The target is a winged helix DNA-binding domain-containing protein, possibly just one domain of it: MKGKGELSINNMNPIGNLNKIFESRIRLGVMSILMVNNEINFNDLKQMLEVTDGNLASHLNTLEENGYIKVYKGFIGRKTNTTYAITATGEKAFKGHLIALENMIKFTK

The starting binder is a nanobody (VHH): QLQLVESGGGLVQAGGSMRLSCAASRNIRLYLMGWHRQAPGKQRELVAKILFIYTYLADSVKGRFTISRDNTKNTVYLQMNSLKVEDTAVYYCAAYDLSTSEDYWGQGTQVTVSS

Predicted starting complex, target first:
């Protein structure tokens, strides 16, 4: 009875379902924050992640290049204010990565 | 499928504290958990959310409320300090399943803040 669905090699390779973009702790953290905070500015992200400006900017560029976040450039008064939000594509990819990680945990049981 | 049961509500004087609990019927590690509230005659509003260690608190409660979770007990908490009469509402626990995109709601617990 159990042999029917278990002939598929794809079900036996959970590492292949991990998303390399989310292997960075900082990029994973950005996505986690954006799941709970619909739109957040650069300085708040930096504070929540406890990282430097250059480090965070590089990771945000990677996420934007992959279509996982959207960047809104605007102003508060006369000062520039850049904010970030997760995209539908980013949410789906983030959820997929979390599911893949949980499946790996289940395999170790 | 997921069931959420709130507890800890009741009557409290303004300036007081209260902790709400939301017990889930199973593991909540892949759920975005939150608290909403609905005052009489008003629309339900988001109070707080938590995913992993990252939290959100609405501006009206920042500095007074804290959200936390205990995954070993499948429970989420809302600690409410410096309570005001305008905090009077039915408080609902909510869960968003990241794998299925389905929402789950508890039955709600009444919090009444008297002057």
């Amino acid at each position: 009875m159990k042999g029917k669905g278990e002939l598929s090699i794809n079900n036996m390779n959970p590492i292949g379902n991990l998303n390399k973009i989310f292997e960075s702790r900082i990029r994973l953290g950005v996505m986690s924050i954006l799941m709970v905070n619909n739109e957040i500015n650069f300085n708040d992200l930096k504070q929540m992640l406890e990282v430097t400006d250059g480090n965070l900017a590089s990771h945000l560029n990677t996420l934007e290049e992959n279509g996982y976040i959207k960047v809104y450039k605007g102003f508060i008064g006369r000062k520039t204010n850049t904010t970030y939000a997760i995209t539908a594509t980013g949410e789906k990819a983030f959820k997929g990565h979390l599911i893949a990680l949980e499946n790996m945990i289940k395999f170790t049981k | 499928q997921l069931q959420l049961v709130e507890s800890g509500g009741g009557l409290v004087q303004a300036g007081g504290s209260m902790r709400l609990s939301c017990a889930a019927s199973r593991n909540i590690r892949l759920y975005l958990m939150g608290w909403h509230r609905q005052a009489p005659g008003k629309q339900r509003e988001l109070v707080a959310k938590i995913l992993f260690i990252y939290t959100y608190l609405a501006d009206s409660v920042k500095g007074r409320f804290t959200i936390s979770r205990d995954n070993t007990k499948n429970t989420v908490y809302l600690q409410m300090n410096s309570l005001k009469v305008e905090d009077t509402a039915v408080y609902y626990c909510a869960a968003y399943d990241l794998s299925t995109s389905e929402d789950y709601w508890g039955q709600g617990t009444q919090v009444t803040v008297s002057s």

The site is mostly helical. On one side, target Gly29, Ser32, Ile33, Met35 and Val36 are joined by Met48, Leu49 and the loop residue Asn37. On the other, the target's hydrophobic Phe94, Leu98, Ile99 and Leu101 lie among charged Glu91, Lys95 and Glu102.

Every structure and outcome here is a computer prediction, and none was measured in a lab. Numbering runs sequentially along each chain, without an antibody scheme. Each trial edits the baseline, meaning the best nanobody so far.

## Trial 1: Phe52His/Tyr56Gln

In CDR2, Phe52 rests against target Ser32 and Leu98, and Tyr56 against target Asn37. With histidine and glutamine in their places, predicted binding is much weaker. The model cannot place the binder reliably. Lost hydrophobic surface may be the cause, but either edit could be responsible.

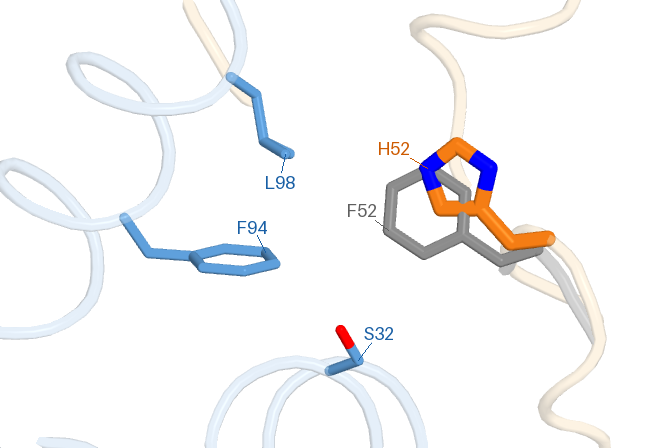
Phe52His overlaid on the earlier pose, with the old side chain gray, the new one orange, and target Ser32, Phe94 and Leu98 blue. These views use one predicted model apiece and draw its polar contacts as dashes; a bond that most other predictions lack is treated as absent in the text.

## Trial 2: Phe52Ile

Isoleucine replaces the same phenylalanine beside target Ser32 and Leu98. The variant is predicted to bind more weakly, and its position is uncertain. Since isoleucine is also hydrophobic, the flat shape of the nonpolar ring probably matters.

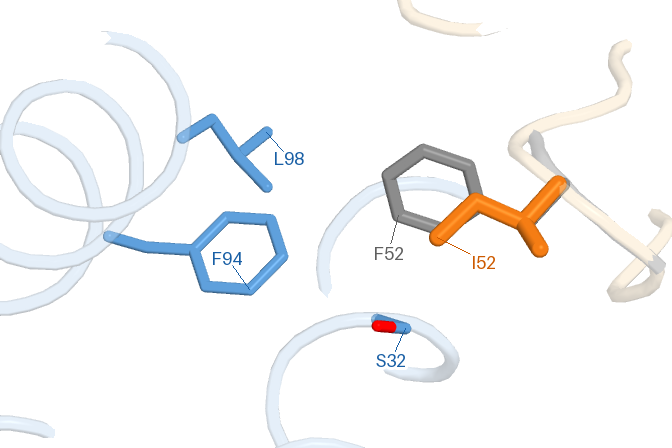
Phe52Ile beside target Ser32, Phe94 and Leu98.

## Trial 3: Leu51Tyr/Tyr96Glu

Leu51 in CDR2 touches target Met35 and Phe94, while Tyr96 in CDR3 hydrogen-bonds to target Glu91 and Lys95. Changing them to tyrosine and glutamate is computed to be highly unfavorable. No dependable complex emerges. Tyrosine could crowd the leucine's space, or glutamate could repel target Glu91.

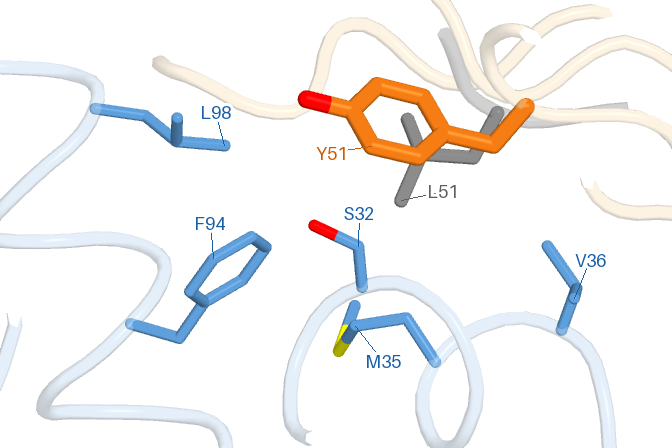
Leu51Tyr among target Ser32, Met35, Val36, Phe94 and Leu98.

## Trial 4: Tyr54Asn/Thr55Ile

Tyr54 in CDR2 covers target Gly29, Ser32 and Ile33, and its neighbor Thr55 grazes target Val36, Asn37 and Met48. With asparagine and isoleucine here, the design is far less likely to bind, by the model. Its contacts are unresolved, though asparagine would plausibly cover less of the helix than a ring does.

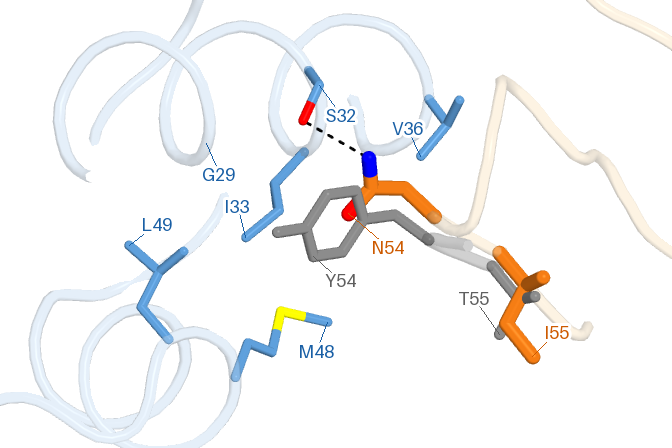
Tyr54Asn/Thr55Ile near target Gly29, Ser32, Ile33 and Val36.

## Trial 5: Ser101Ala

Alanine removes the hydroxyl through which Ser101, in CDR3, hydrogen-bonds to target Lys95. Predicted binding is weaker. There is no trustworthy structure to inspect, but losing that bond is the simplest explanation.

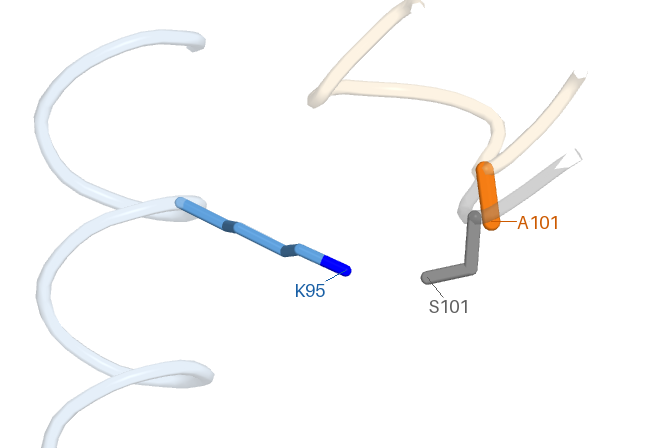
Ser101Ala beside target Lys95.

## Trial 6: Leu32Ile

Binder Leu32, in CDR1, leans on target Val36 and becomes isoleucine. This variant is predicted to bind more tightly and becomes the baseline. Ile32 keeps that contact and adds target Met35, suggesting that a branch nearer the backbone fits this hydrophobic pair better.

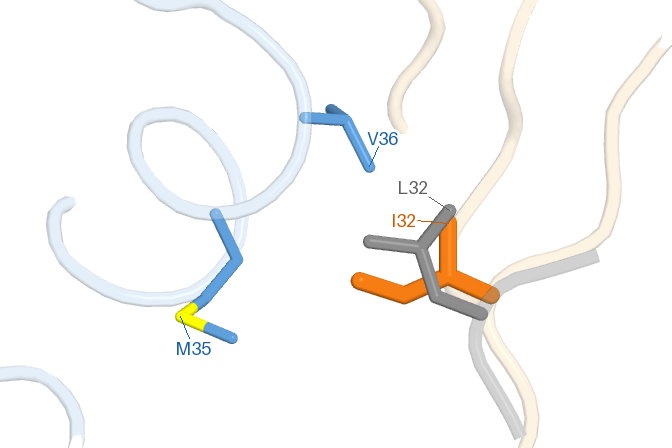
Leu32Ile with target Met35 and Val36.

## Trial 7: Leu51Tyr/Tyr96Phe

Binder Leu51 now touches target Ser32, Met35 and Phe94, and binder Tyr96 both lies against and hydrogen-bonds to target Lys95. Substituting tyrosine and phenylalanine makes predicted binding much weaker. The model finds no convincing arrangement. Crowding at position 51 and the missing hydroxyl at 96 are both candidates.

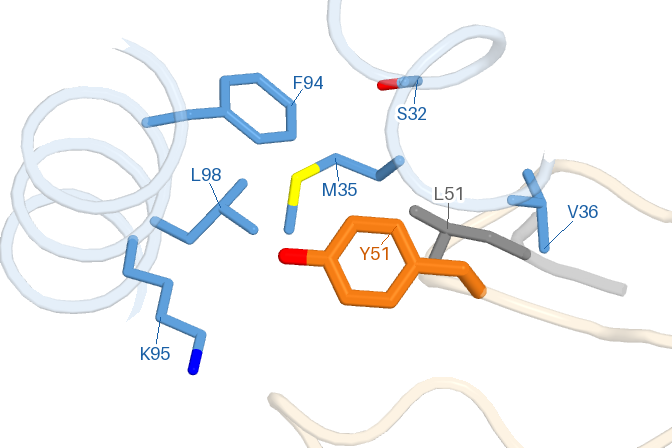
Leu51Tyr near target Ser32, Met35, Phe94 and Lys95.

## Trial 8: Leu30Val/Thr55Glu

Valine replaces Leu30, a CDR1 residue touching target Leu98 and Glu102. Glutamate replaces binder Thr55, whose backbone hydrogen-bonds to target Asn37. The pair is computed to be unfavorable. The backbone bond survives, but Val30 only brushes target Glu102. Its shorter reach may explain the loss, though the new charge could contribute.

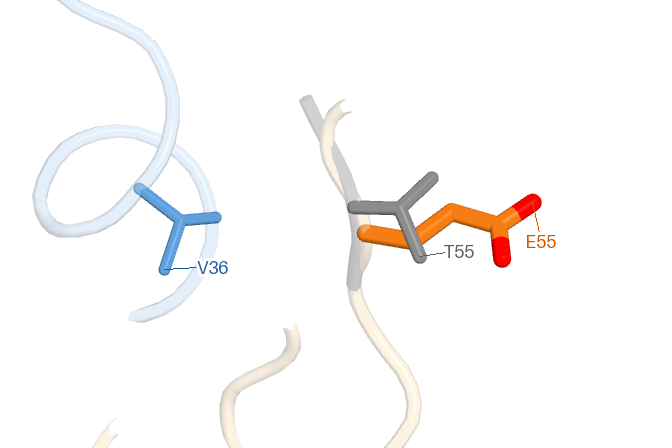
Thr55Glu beside target Val36.

## Trial 9: Ile32Leu/Ser101Asp

Binder Ile32, against target Met35 and Val36, reverts to leucine, and binder Ser101, bonded to target Lys95, becomes aspartate. The design is predicted to bind more weakly. Asp101 forms a salt bridge with that lysine, but binder Leu32 loses target Met35 and binder Leu51 loses target Ser32. The charge pair apparently cannot make up for the poorer packing.

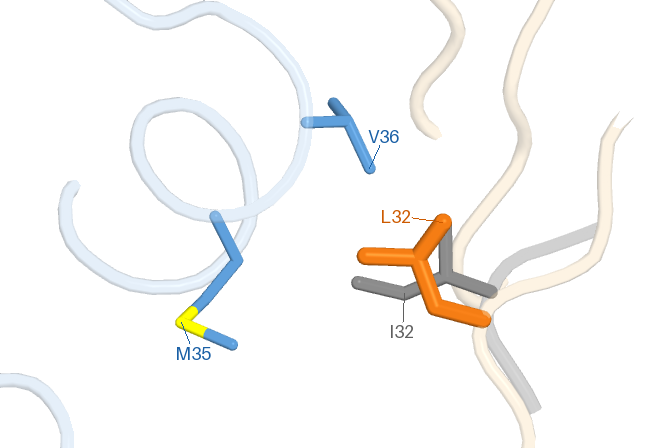
Ile32Leu with target Met35 and Val36.

## Trial 10: Tyr56Lys/Tyr96Phe

Two binder tyrosines change: Tyr56, against target Asn37, and Tyr96, bonded to target Lys95. By the model, the result is less likely to bind. Lys56 still meets the asparagine, but Phe96 hardly reaches target Lys95, and binder Leu51 loses target Phe94. The looser hold on the target lysine is a likely contributor.

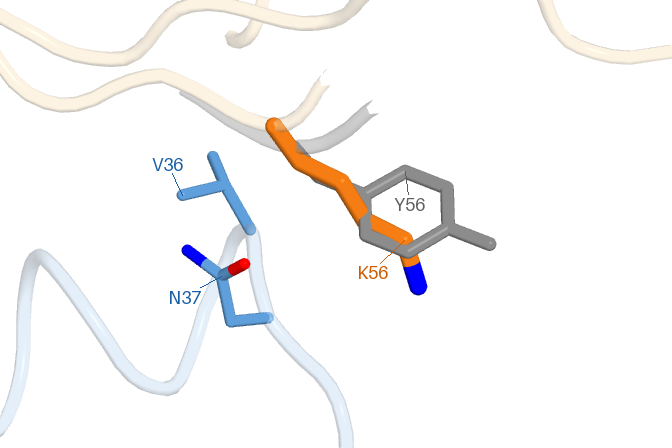
Tyr56Lys near target Val36 and Asn37.

## Trial 11: Leu30Tyr/Tyr54Asn

Tyrosine replaces binder Leu30 beside target Leu98 and Glu102. Asparagine replaces binder Tyr54, which spans target Gly29, Ser32, Ile33 and Leu49. Predicted binding is far weaker.

Tyr30 keeps both partners, while Asn54 gains a hydrogen bond to target Ser32 but loses target Gly29 and Leu49. Binder Ile32 and Leu51 shed contacts too. As in trial 4, removing the ring at 54 is a plausible cause, though neither trial isolates it.

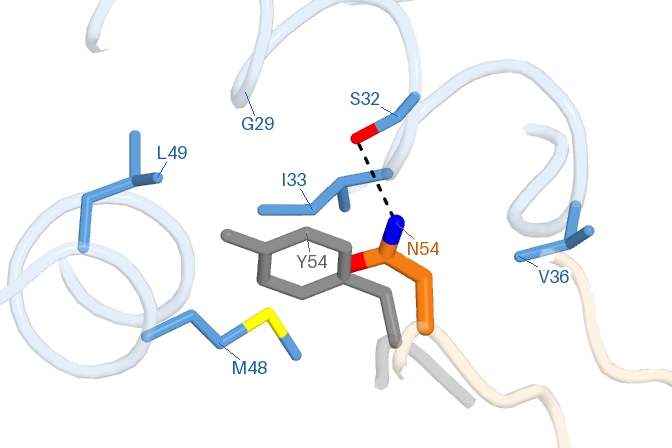
Tyr54Asn among target Gly29, Ser32, Ile33 and Leu49.

## Trial 12: Tyr96Phe

This edit removes only the hydroxyl from binder Tyr96, a hydrogen-bond partner of target Lys95. It is computed to be strongly unfavorable. Phe96 merely skims the lysine, so the hydroxyl probably holds the ring in place as well as supplying a bond. The contacts do not explain why trial 10, which includes this edit, suffers less.

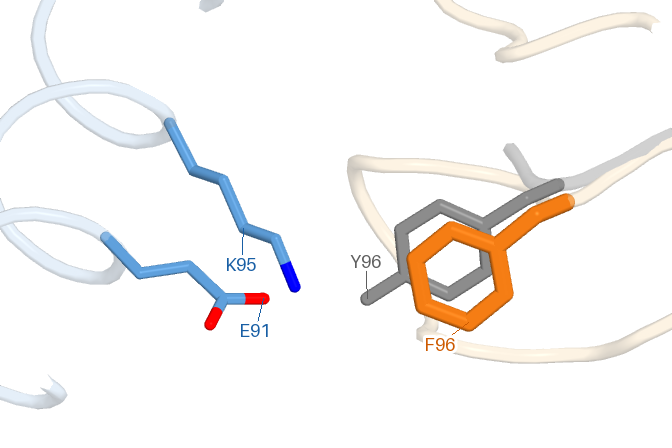
Tyr96Phe beside target Glu91 and Lys95.

## Trial 13: Tyr54Phe/Ser99Leu

Binder Tyr54, over target Gly29, Ser32, Ile33 and Leu49, loses its hydroxyl. Ser99 in CDR3, against target Ile99, becomes leucine. Predicted binding is stronger, and both edits enter the baseline.

Phe54 retains all four contacts, while Leu99 touches target Leu98 as well as Ile99. Target Leu98 also gains contact with the binder's own Leu98 and loses it with binder Leu30. Broader hydrophobic packing by CDR3 may help, but the credit cannot be divided between the edits.

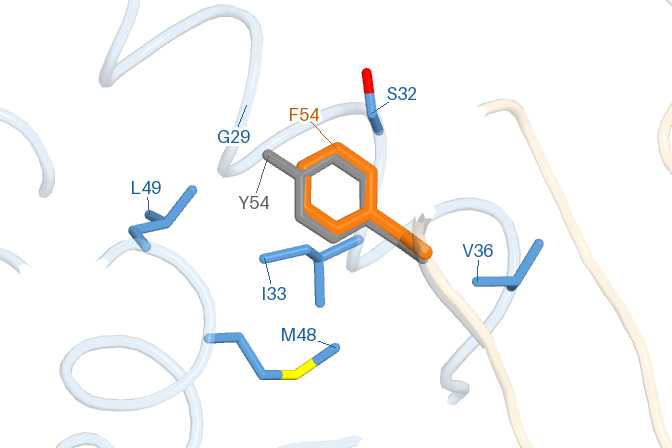
Tyr54Phe among target Gly29, Ser32, Ile33 and Leu49.

## Trial 14: Phe54Trp/Leu99Gly

Tryptophan replaces binder Phe54 on its four-residue patch, and glycine replaces binder Leu99 on target Leu98 and Ile99. The variant is predicted to bind much more weakly.

Trp54 hydrogen-bonds to target Ser32 and trades target Gly29 for Met48. Gly99 scarcely meets target Ile99, binder Leu51 loses target Phe94, and the two Leu98 residues separate. An oversized ring, a stripped and more flexible CDR3, or both could be responsible.

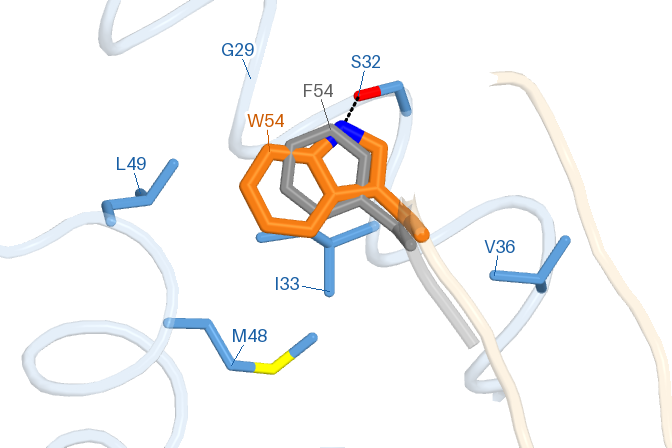
Phe54Trp near target Gly29, Ser32, Ile33, Met48 and Leu49.

## Trial 15: Ile32Leu

Binder Ile32, touching target Met35 and Val36, reverts to leucine on its own. The design is much less likely to bind, by the model. Leu32 again misses the methionine, and binder Leu51 exchanges target Phe94 for Val36. The branching at position 32 seems to influence how nearby side chains sit.

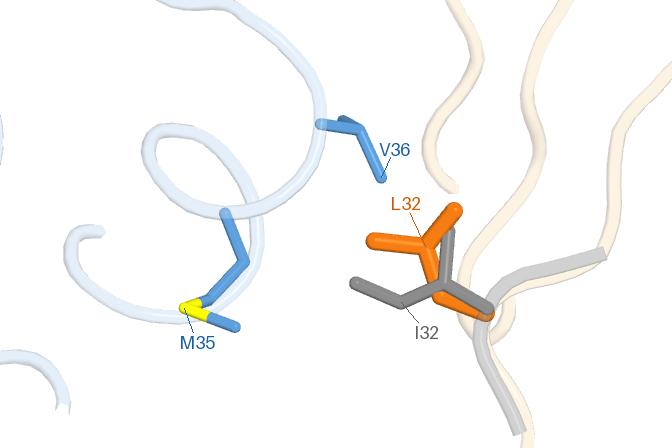
Ile32Leu beside target Met35 and Val36.

## Trial 16: Leu30Phe/Asp97Ser

Binder Leu30, now only grazing target Glu102, becomes phenylalanine. Asp97 in CDR3, which has no lasting target contact, becomes serine. The pair is computed to be favorable and is carried forward.

Phe30 lies against target Leu98 and Glu102, while Ser97 still has no steady partner. The ring plausibly fills a gap, although an indirect effect of serine on loop shape or charge is also possible.

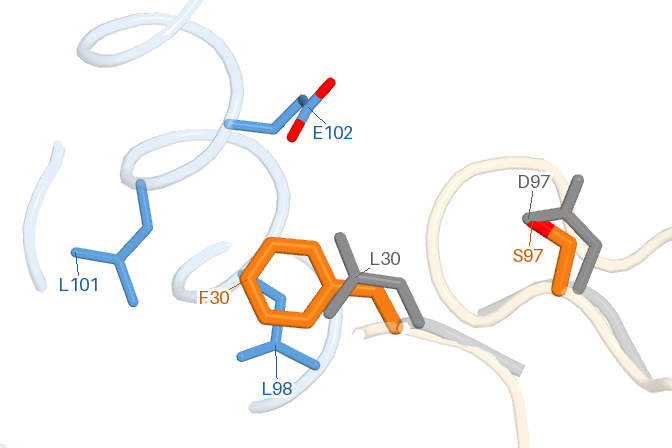
Leu30Phe/Asp97Ser with target Leu98, Leu101 and Glu102.

## Trial 17: Leu99Tyr

Tyrosine replaces binder Leu99, which in this baseline touches target Leu98, Ile99 and Glu102. Predicted binding is far weaker.

Tyr99 hydrogen-bonds to the glutamate but leaves both hydrophobic partners, and the two Leu98 residues part. Binder Phe52 gains contact with target Leu98, and binder Tyr96 a hydrogen bond to target Glu91. These gains apparently cannot replace the lost nonpolar packing.

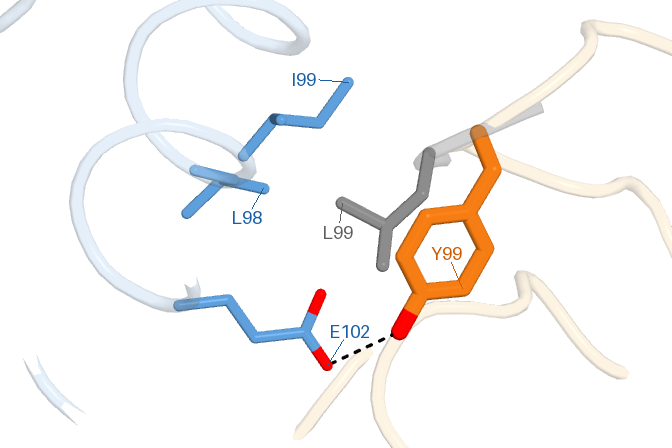
Leu99Tyr beside target Leu98, Ile99 and Glu102.

## What this target wants

The best design comes from trial 16. It carries Leu30Phe/Leu32Ile/Tyr54Phe/Asp97Ser/Ser99Leu and is predicted to bind much more tightly than the starting nanobody.

Its sequence is: QLQLVESGGGLVQAGGSMRLSCAASRNIRFYIMGWHRQAPGKQRELVAKILFIFTYLADSVKGRFTISRDNTKNTVYLQMNSLKVEDTAVYYCAAYSLLTSEDYWGQGTQVTVSS

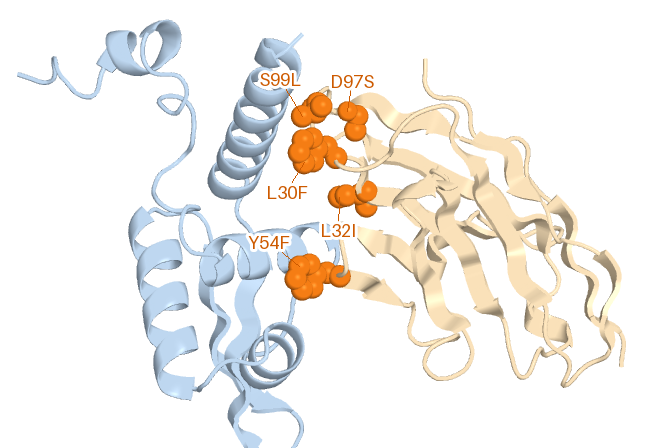
The final complex, with the target pale blue, the binder pale orange and the changed side chains as orange spheres.

The predictions favor closely fitted hydrophobic side chains on both sides of the site. On one side, that means binder Ile32 against target Met35 and Val36, binder Leu51 reaching target Phe94, and phenylalanines at binder positions 52 and 54 around target Ser32. On the other, binder Phe30, Leu98 and Leu99 gather around target Leu98. The support for Phe30, Phe54 and Leu99 comes from paired edits, so it is less direct than that for Ile32.

Among polar contacts, the model favors hydrogen bonds from binder Tyr96 and Ser101 to target Lys95. Binder Thr55 and Tyr56 stay beside target Asn37.

The predictions argue against removing the hydroxyl at binder position 96 or 101, and against leucine at 32, isoleucine at 52 or tyrosine at 99. Paired edits also cast doubt on valine at 30, tyrosine at 51, asparagine or tryptophan at 54, and glycine at 99. In these trials, designs that gain a hydrogen bond or salt bridge while giving up hydrophobic packing are consistently predicted to bind more weakly.